The target is a putative transcriptional regulator from Sphaerotilaceae: MIQCHVGRLMARDGLRVADVARATGLNRSTVTALARGRATRIELPHVEALCGLLGCTVGDLFEYIADGQQPVLTRSEGERHP

The starting binder is an antibody Fv: VH: QVQLQESGPGLVKPSETLSLTCTVSGFDMKDLRIHWVRQAPGKGLEWLGVIRGDGRTNYNTPFTSRLTISVDTSKNQFSLKLSSVTAADTAVYYCARLAASAFDHWGQGTLVTVSS VL: EIVLTQSPDFQSVTPKEKVTITCRASQSVRALLHWYQQKPDQSPKLLIKHASTLESGIPSRFSGSGSGTDFTLTINSLEAEDAATYYCQQYYSMPPTFGQGTKLEIK

Here is the predicted structure of the unmutated complex.
């Protein structure tokens, strides 16, 4: 499964759905779906905008969790790939 | 309330290493992302690099061979070392916190003069 | 890296008038463009984040607009205390970059 960390990173930075939508150009409904972990697709330009806003890498936004493993919370530190 | 304060020597000799400390309070060190920015007298702002609370760093390309940024979480301190300094490194040095892509908190800055 | 070009470099203005400063990015930064005020011997102060969001405690005479590559900072009814240098900044992509600055002086 893919764990989406957008909601956690928004909480870290004190961002509401409206703030993210305004800053990135995503619709509010898309931001809500990402924040709640219910999104099933995303365009790569929106991934780039989220990485910029949240100051993180793609791997900080999305975590692959193999069957039988537990999610690992990844803190975003605001930069692209290490 | 987040607070940042830079400290270090005001004068450094050419070819030596400039060493600064940023002391941080009012923030969880694990979530902290500290950037270093400098400003030569009468000039604009120049980004140097960043460190995260877990120690991961990124440096601006011109500084990759001379710059080291580190963290000591037990002391709430971030450090900058810039080796082999010249007069071109004379600047006010700031530490700043990133949140939501913007620098929302800045230290007061510390002037470092490189002179013999 | 993304280059930010501000205009003008310098402007001398009369109190109570409207001031407009522009910032152009060499490629799109969406709305991830921020404005800072820096007075002599002080650190930069965040005024506006994400193109148009006024930071808490900043007077309402400051506003920002734009997206993509073209951004504007506006000061309505300039006050004497607004004499400062203004910088735009992006962190849409690494590395963060700043505009060269716009110095405002009051006549």
């Amino acid at each position: 499964m893919i764990q989406c960390h957008v909601g956690r990173l928004m909480a870290r930075d004190g961002l509401r759905v409206a703030d993210v939508a305004r800053a990135t150009g995503l619709n509010r409904s898309t931001v809500t779906a990402l924040a709640r972990g219910r999104a099933t697709r995303i365009e790569l330009p929106h991934v780039e905008a989220l990485c910029g806003l949240l100051g993180c890498t793609v791997g900080d936004l999305f975590e692959y969790i193999a069957d039988g493993q537990q999610p690992v919370l990844t803190r975003s530190e605001g930069e692209r790939h290490p | 309330q987040v607070q940042l304060q830079e400290s270090g020597p005001g004068l450094v000799k050419p070819s030596e290493t400039l060493s600064l400390t940023c002391t941080v309070s009012g923030f969880d060190m694990k979530d902290l992302r500290i950037h270093w920015v400098r400003q030569a007298p009468g000039k604009g702002l120049e980004w140097l690099g960043v460190i995260r609370g877990d120690g991961r760093t990124n440096y601006n390309t011109p500084f990759t061979s001379r710059l080291t940024i580190s963290v000591d979480t037990s002391k709430n301190q971030f450090s900058l070392k810039l080796s082999s300094v010249t007069a071109a490194d004379t600047a006010v040095y700031y530490c700043a916190r990133l949140a939501a892509s913007a620098f929302d908190h800045w230290g007061q800055g510390t002037l470092v003069t490189v002179s013999s | 890296e993304i280059v930010l070009t501000q205009s003008p470099d310098f402007q001398s203005v009369t109190p109570k008038e409207k001031v407009t400063i522009t910032c152009r990015a060499s490629q799109s930064v969406r709305a991830l463009l921020h404005w800072y005020q820096q007075k002599p011997d002080q650190s930069p102060k965040l005024l506006i984040k994400h193109a148009s969001t006024l930071e808490s405690g900043i007077p309402s005479r400051f506003s920002g607009s734009g997206s993509g590559t073209d951004f504007t900072l506006t000061i309505n009814s300039l006050e004497a205390e607004d004499a400062a240098t203004y910088y735009c900044q992006q962190y849409y992509s690494m590395p963060p970059t700043f505009g060269q600055g716009t110095k405002l002086e009051i006549k």

The site is largely helical. At the start, the heavy chain meets target D13, L15, L53, L54 and R75, while the light chain covers target A23, T24, E48, A49, G52 and L53. Binder residues are marked heavy or light and numbered sequentially along each chain. All structures here are computed, so every effect on binding is a prediction, not a measurement. Each mutant is compared with the parent sequence, the best design up to that point.

Problem: Does the light L32Q mutant bind better or worse than the parent sequence?

Solution: Worse; predicted binding drops. Light L32, in CDR-L1, rests against target A23, G52 and L53. Glutamine yields no reliable pose, and its polar amide is probably a poor match for that nonpolar patch. Leucine stays.

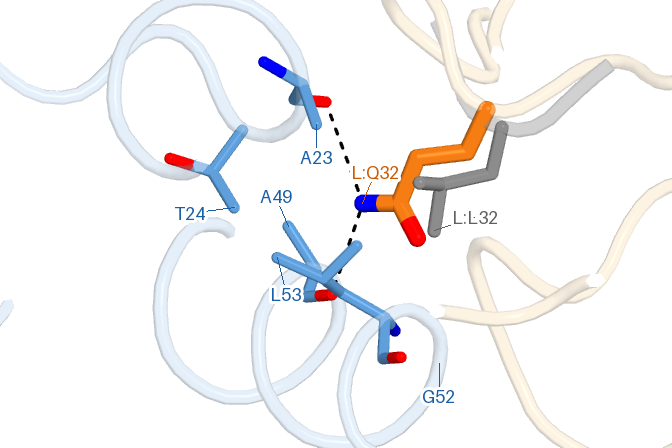
Light L32Q near target A23, G52 and L53, with the old side chain gray, the new one orange and target residues blue. The close-ups each come from a single predicted structure, whose polar contacts are dashed; the discussion ignores those that don't recur across predictions.

Problem: How would binding shift with light R30W+L32F?

Solution: It would likely weaken. Light R30 lies against target T24 and hydrogen-bonds to its backbone. With two new rings in CDR-L1, the binder cannot be placed with confidence. Crowding is plausible, but neither replacement can be blamed alone, and neither is kept.

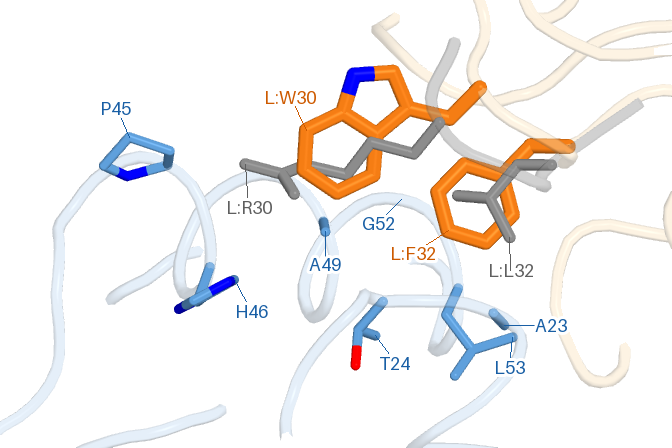
Light R30W+L32F beside target A23, T24, A49 and L53.

Problem: Would heavy R33D+R52T compromise the binder's hold?

Solution: Yes, it likely would. Heavy R33, in CDR-H1, forms a salt bridge with target D13 and a hydrogen bond to the target L54 backbone, despite sitting near target R12. Heavy R52, in CDR-H2, has no consistent partner. The mutant's pose is uncertain, but aspartate could repel target D13. Both arginines stay.

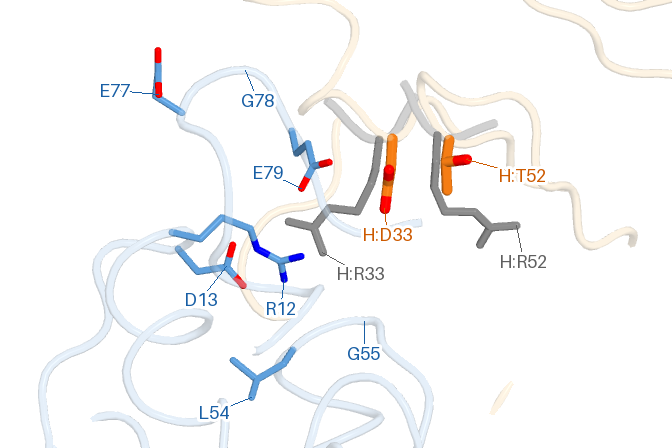
Heavy R33D+R52T with target R12, D13, L54 and G55.

Problem: Suppose we could order heavy A100F. Does it bind better or worse than the parent sequence?

Solution: Worse; binding is expected to fall. Heavy A100, in CDR-H3, nestles against target L15. Phenylalanine gives no dependable pose, which suggests room for a methyl group but not a ring. Alanine remains.

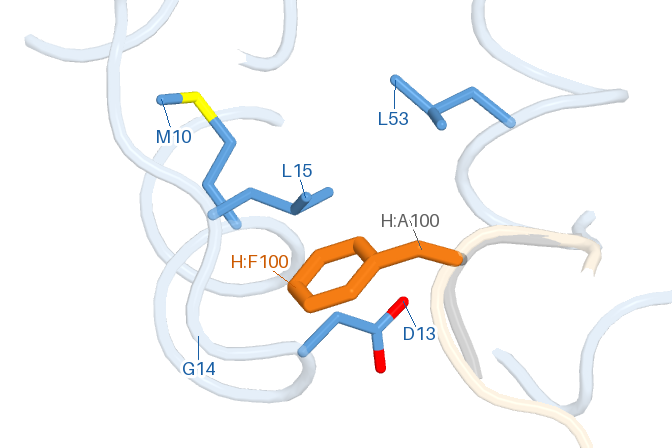
Heavy A100F, laid onto the parent's pose, near target D13, G14 and L15.

Problem: What happens to binding if the binder takes on heavy R52Y?

Solution: It probably does not shift. Where arginine has no steady contact, tyrosine grazes target G55, C56 and T57. Hydrogen bonds appear from heavy R56 to target T57, light Y92 to the target P45 backbone and light S93 to target E48, while light H50 leaves target L53. The changes bring no clear net gain, so the parent sequence stands.

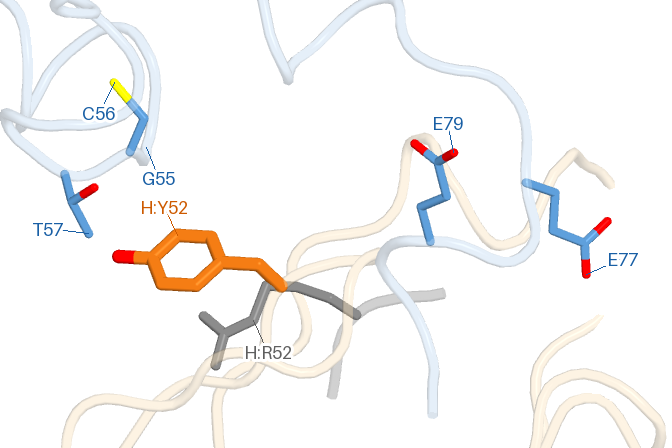
Heavy R52Y beside target G55, C56 and T57.

Problem: Would heavy R33K+R52K loosen the hold on the target?

Solution: Yes, the predicted hold loosens, and the pair is dropped. Both charges survive, yet no trustworthy pose emerges. Lysine may fail to span target D13 and L54 as the branched tip of heavy R33 does, though the second replacement could also contribute.

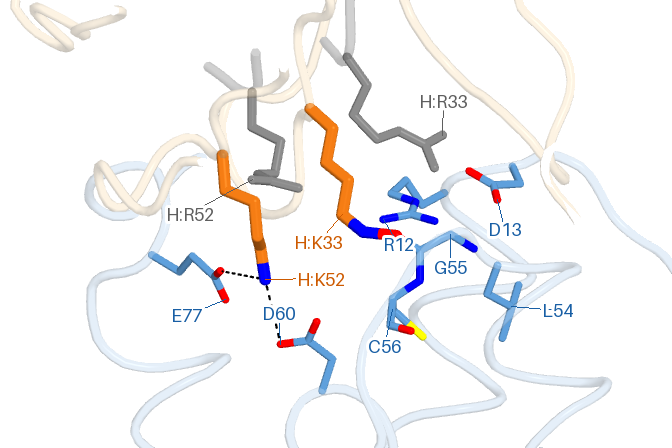
Heavy R33K+R52K near target D13, L54 and G55.

Problem: Is light R30F a better or worse binder than the parent sequence?

Solution: Far better; predicted binding improves sharply. Phenylalanine gives up the hydrogen bond to target T24 but still touches that residue, and adds target P45, H46 and A49. Light S93 also gains a hydrogen bond to target E48. Covering this largely nonpolar surface appears to outweigh the lost bond. This mutant becomes the parent sequence.

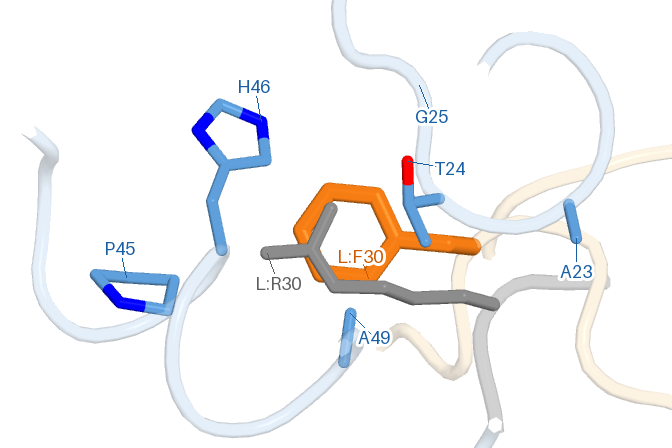
Light R30F among target T24, P45, H46 and A49.

Problem: How would binding respond to heavy K30T?

Solution: It would probably stay about the same. Heavy K30, in CDR-H1, touches target R75 in the starting model but has no lasting contact in the current parent. Threonine has none either, and is not adopted.

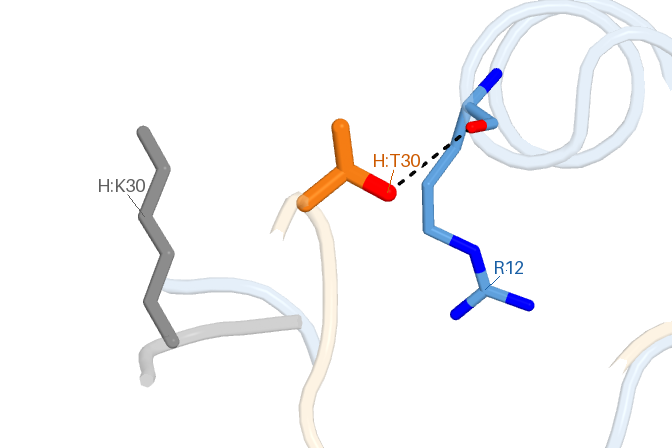
Heavy K30T near target R12, with the old binder laid onto the new pose.

Problem: Would light L32V+H50M compromise the hold?

Solution: Yes, the predicted loss is large. Light L32 now touches target A23, A49 and L53, and light H50, in CDR-L2, shares target A23 and L53. The mutant has no reliable pose. Shortening one side chain while removing the other's ring may undo their joint fit, and both originals stay.

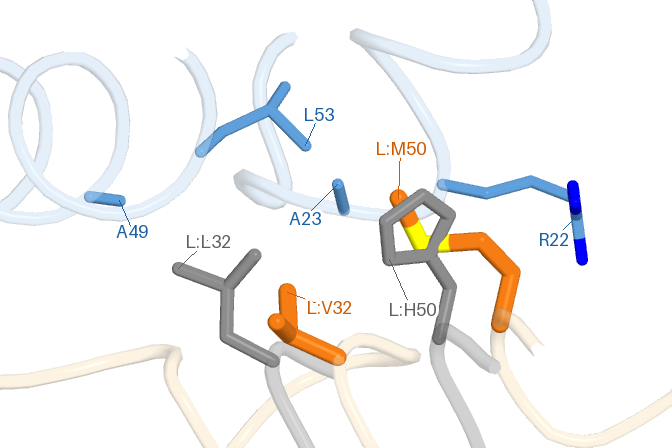
Light L32V+H50M facing target A23, A49 and L53.

Problem: Does heavy A99Y bind better or worse than the parent sequence?

Solution: Better; computed binding improves. Alanine at this CDR-H3 position makes no regular contact. Tyrosine lies against target D13 and hydrogen-bonds to the backbone of target D13 and G14, while the heavy A100 backbone gains a bond to target D13. Greater reach and a polar tip seem to pay off, and the replacement is carried forward.

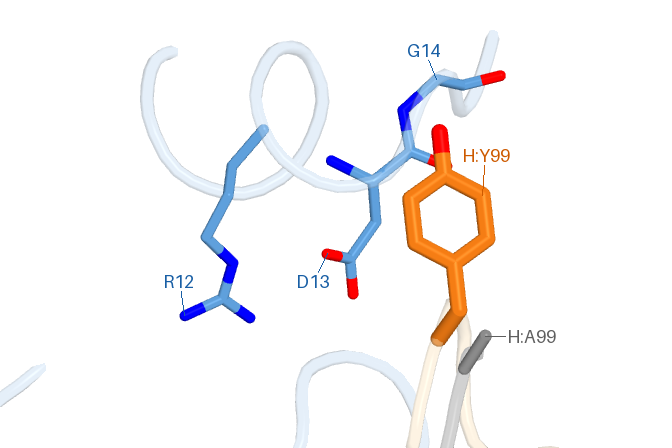
Heavy A99Y beside target R12, D13 and G14.

Problem: How would heavy R33L shift binding?

Solution: It would likely weaken. Leucine removes the like charge near target R12, but trades the bonds to target D13 and L54 for contact with target G55. Heavy D31 loses target R12, and heavy A100 loses target D13 and L15. A new bond from light Y92 to the target P45 backbone apparently cannot compensate, so arginine stays.

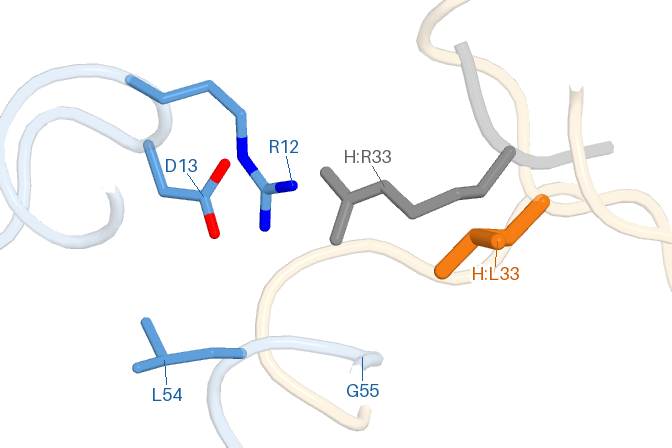
Heavy R33L with target R12, D13, L54 and G55.

Problem: Would heavy S101T weaken the binder's grip?

Solution: Yes, and severely, by prediction. Heavy S101, in CDR-H3, sits against target L53, their backbones joined by a hydrogen bond. Threonine leaves the pose unresolved; its extra methyl may obstruct so close an approach. The parent sequence is unchanged.

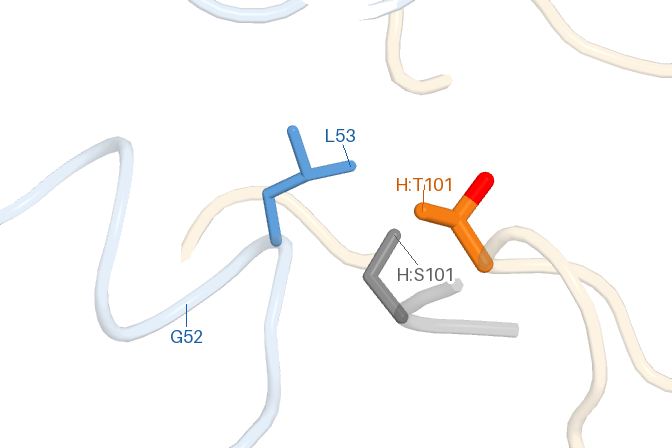
Heavy S101T next to target G52 and L53.

Problem: Suppose we could order light Y92P. Does it bind better or worse?

Solution: Worse; modeled binding drops. Light Y92, in CDR-L3, lies on target E48 and A49 and hydrogen-bonds to the glutamate. Proline, lacking a donor, only brushes target E48 and G52. Light L32 picks up target G52, but light F30 loses target H46 and light S93 loses its bond to target E48. Tyrosine seems to support its neighbors, and it stays.

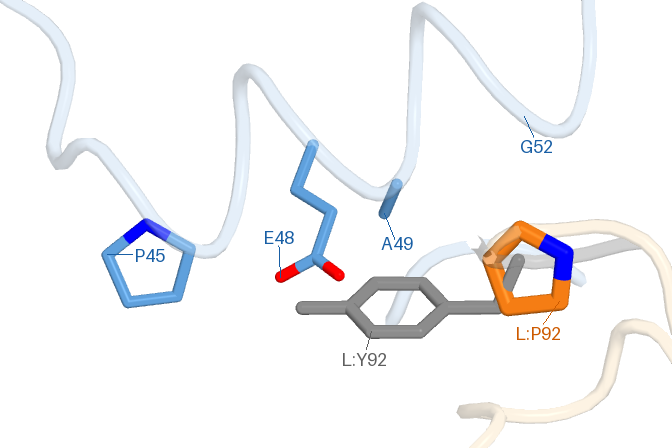
Light Y92P near target E48, A49 and G52.

Problem: How would binding change with heavy R56H + light A31T?

Solution: It would likely weaken greatly. Heavy R56, in CDR-H2, forms a salt bridge with target D60, whereas histidine finds no stable partner. Light A31 fits against target A23 with a backbone-to-backbone hydrogen bond, whereas threonine bonds to target T57 and D60 in a different pose. Either replacement could drive that rearrangement, and both are set aside.

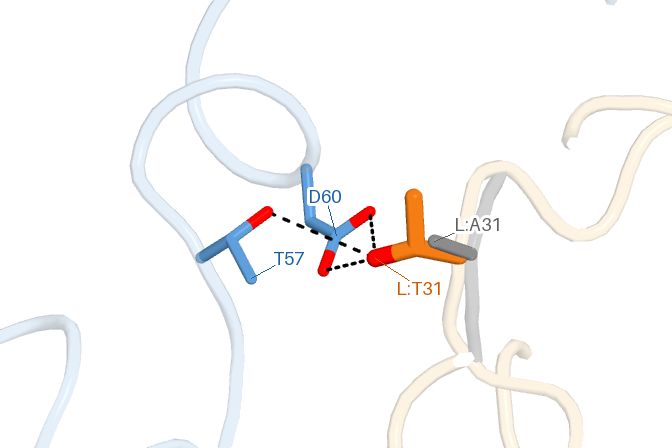
Light A31T near target T57 and D60, with the old binder laid onto the new pose.

Problem: Would heavy R52W+N58R compromise the hold?

Solution: Unlikely; the hold is predicted to tighten. In the current parent, heavy R52 hydrogen-bonds to the target G55 backbone. Tryptophan preserves that bond and adds packing against target T57. Heavy position 58 makes no persistent contact before or after. The ring is a plausible cause, but neither CDR-H2 replacement is tested alone. Both enter the parent sequence.

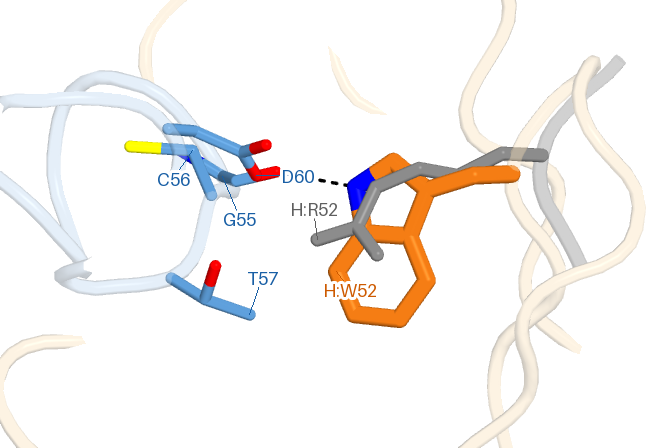
Heavy R52W beside target G55, C56 and T57.

Problem: How would binding shift with heavy S101G?

Solution: It would probably strengthen. Glycine retains the backbone bond to target L53 and loses serine's packing, so contacts alone do not explain the gain. Taken with the threonine result, it suggests that less bulk suits this spot. Glycine is kept.

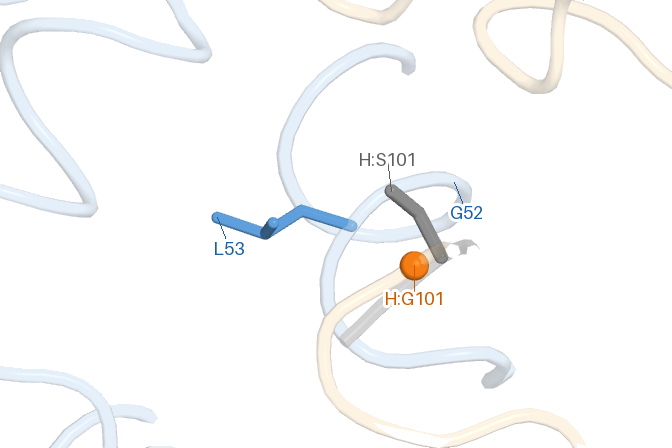
Heavy S101G next to target G52 and L53.

The best design combines light R30F with heavy R52W+N58R+A99Y+S101G, and is predicted to bind far better than the start, with a confidently modeled interface.

Its sequence is: VH: QVQLQESGPGLVKPSETLSLTCTVSGFDMKDLRIHWVRQAPGKGLEWLGVIWGDGRTRYNTPFTSRLTISVDTSKNQFSLKLSSVTAADTAVYYCARLYAGAFDHWGQGTLVTVSS VL: EIVLTQSPDFQSVTPKEKVTITCRASQSVFALLHWYQQKPDQSPKLLIKHASTLESGIPSRFSGSGSGTDFTLTINSLEAEDAATYYCQQYYSMPPTFGQGTKLEIK

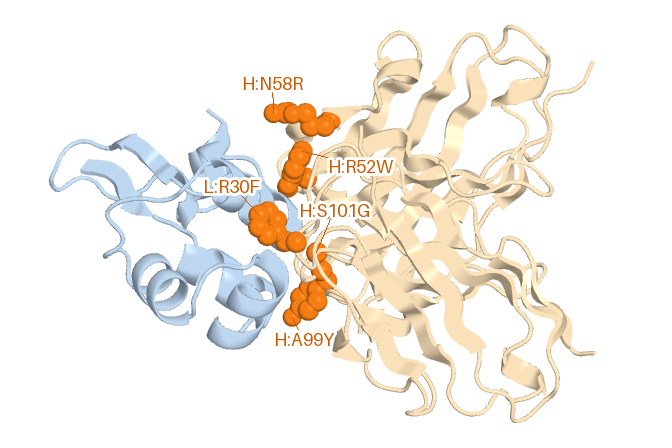
The final complex, with the target pale blue, the binder pale orange and side chains that differ from the start as orange spheres.

What, then, does this target want? On the light chain, the predictions favor nonpolar cover: light F30 over target T24, P45, H46 and A49, with light A31, L32 and H50 gathered around target A23. Light Y92 and S93 supply hydrogen bonds to target E48.

On the heavy chain, they favor arginines at 33 and 56, opposite target D13 and D60, and rings that can also hydrogen-bond to backbone: heavy Y99, and heavy W52 as tested alongside R58. Heavy positions 100 and 101 do best small, with their backbones close to the target.

The predictions argue against added bulk at those two positions, a polar amide at light 32, proline at light 92, and giving up heavy R33.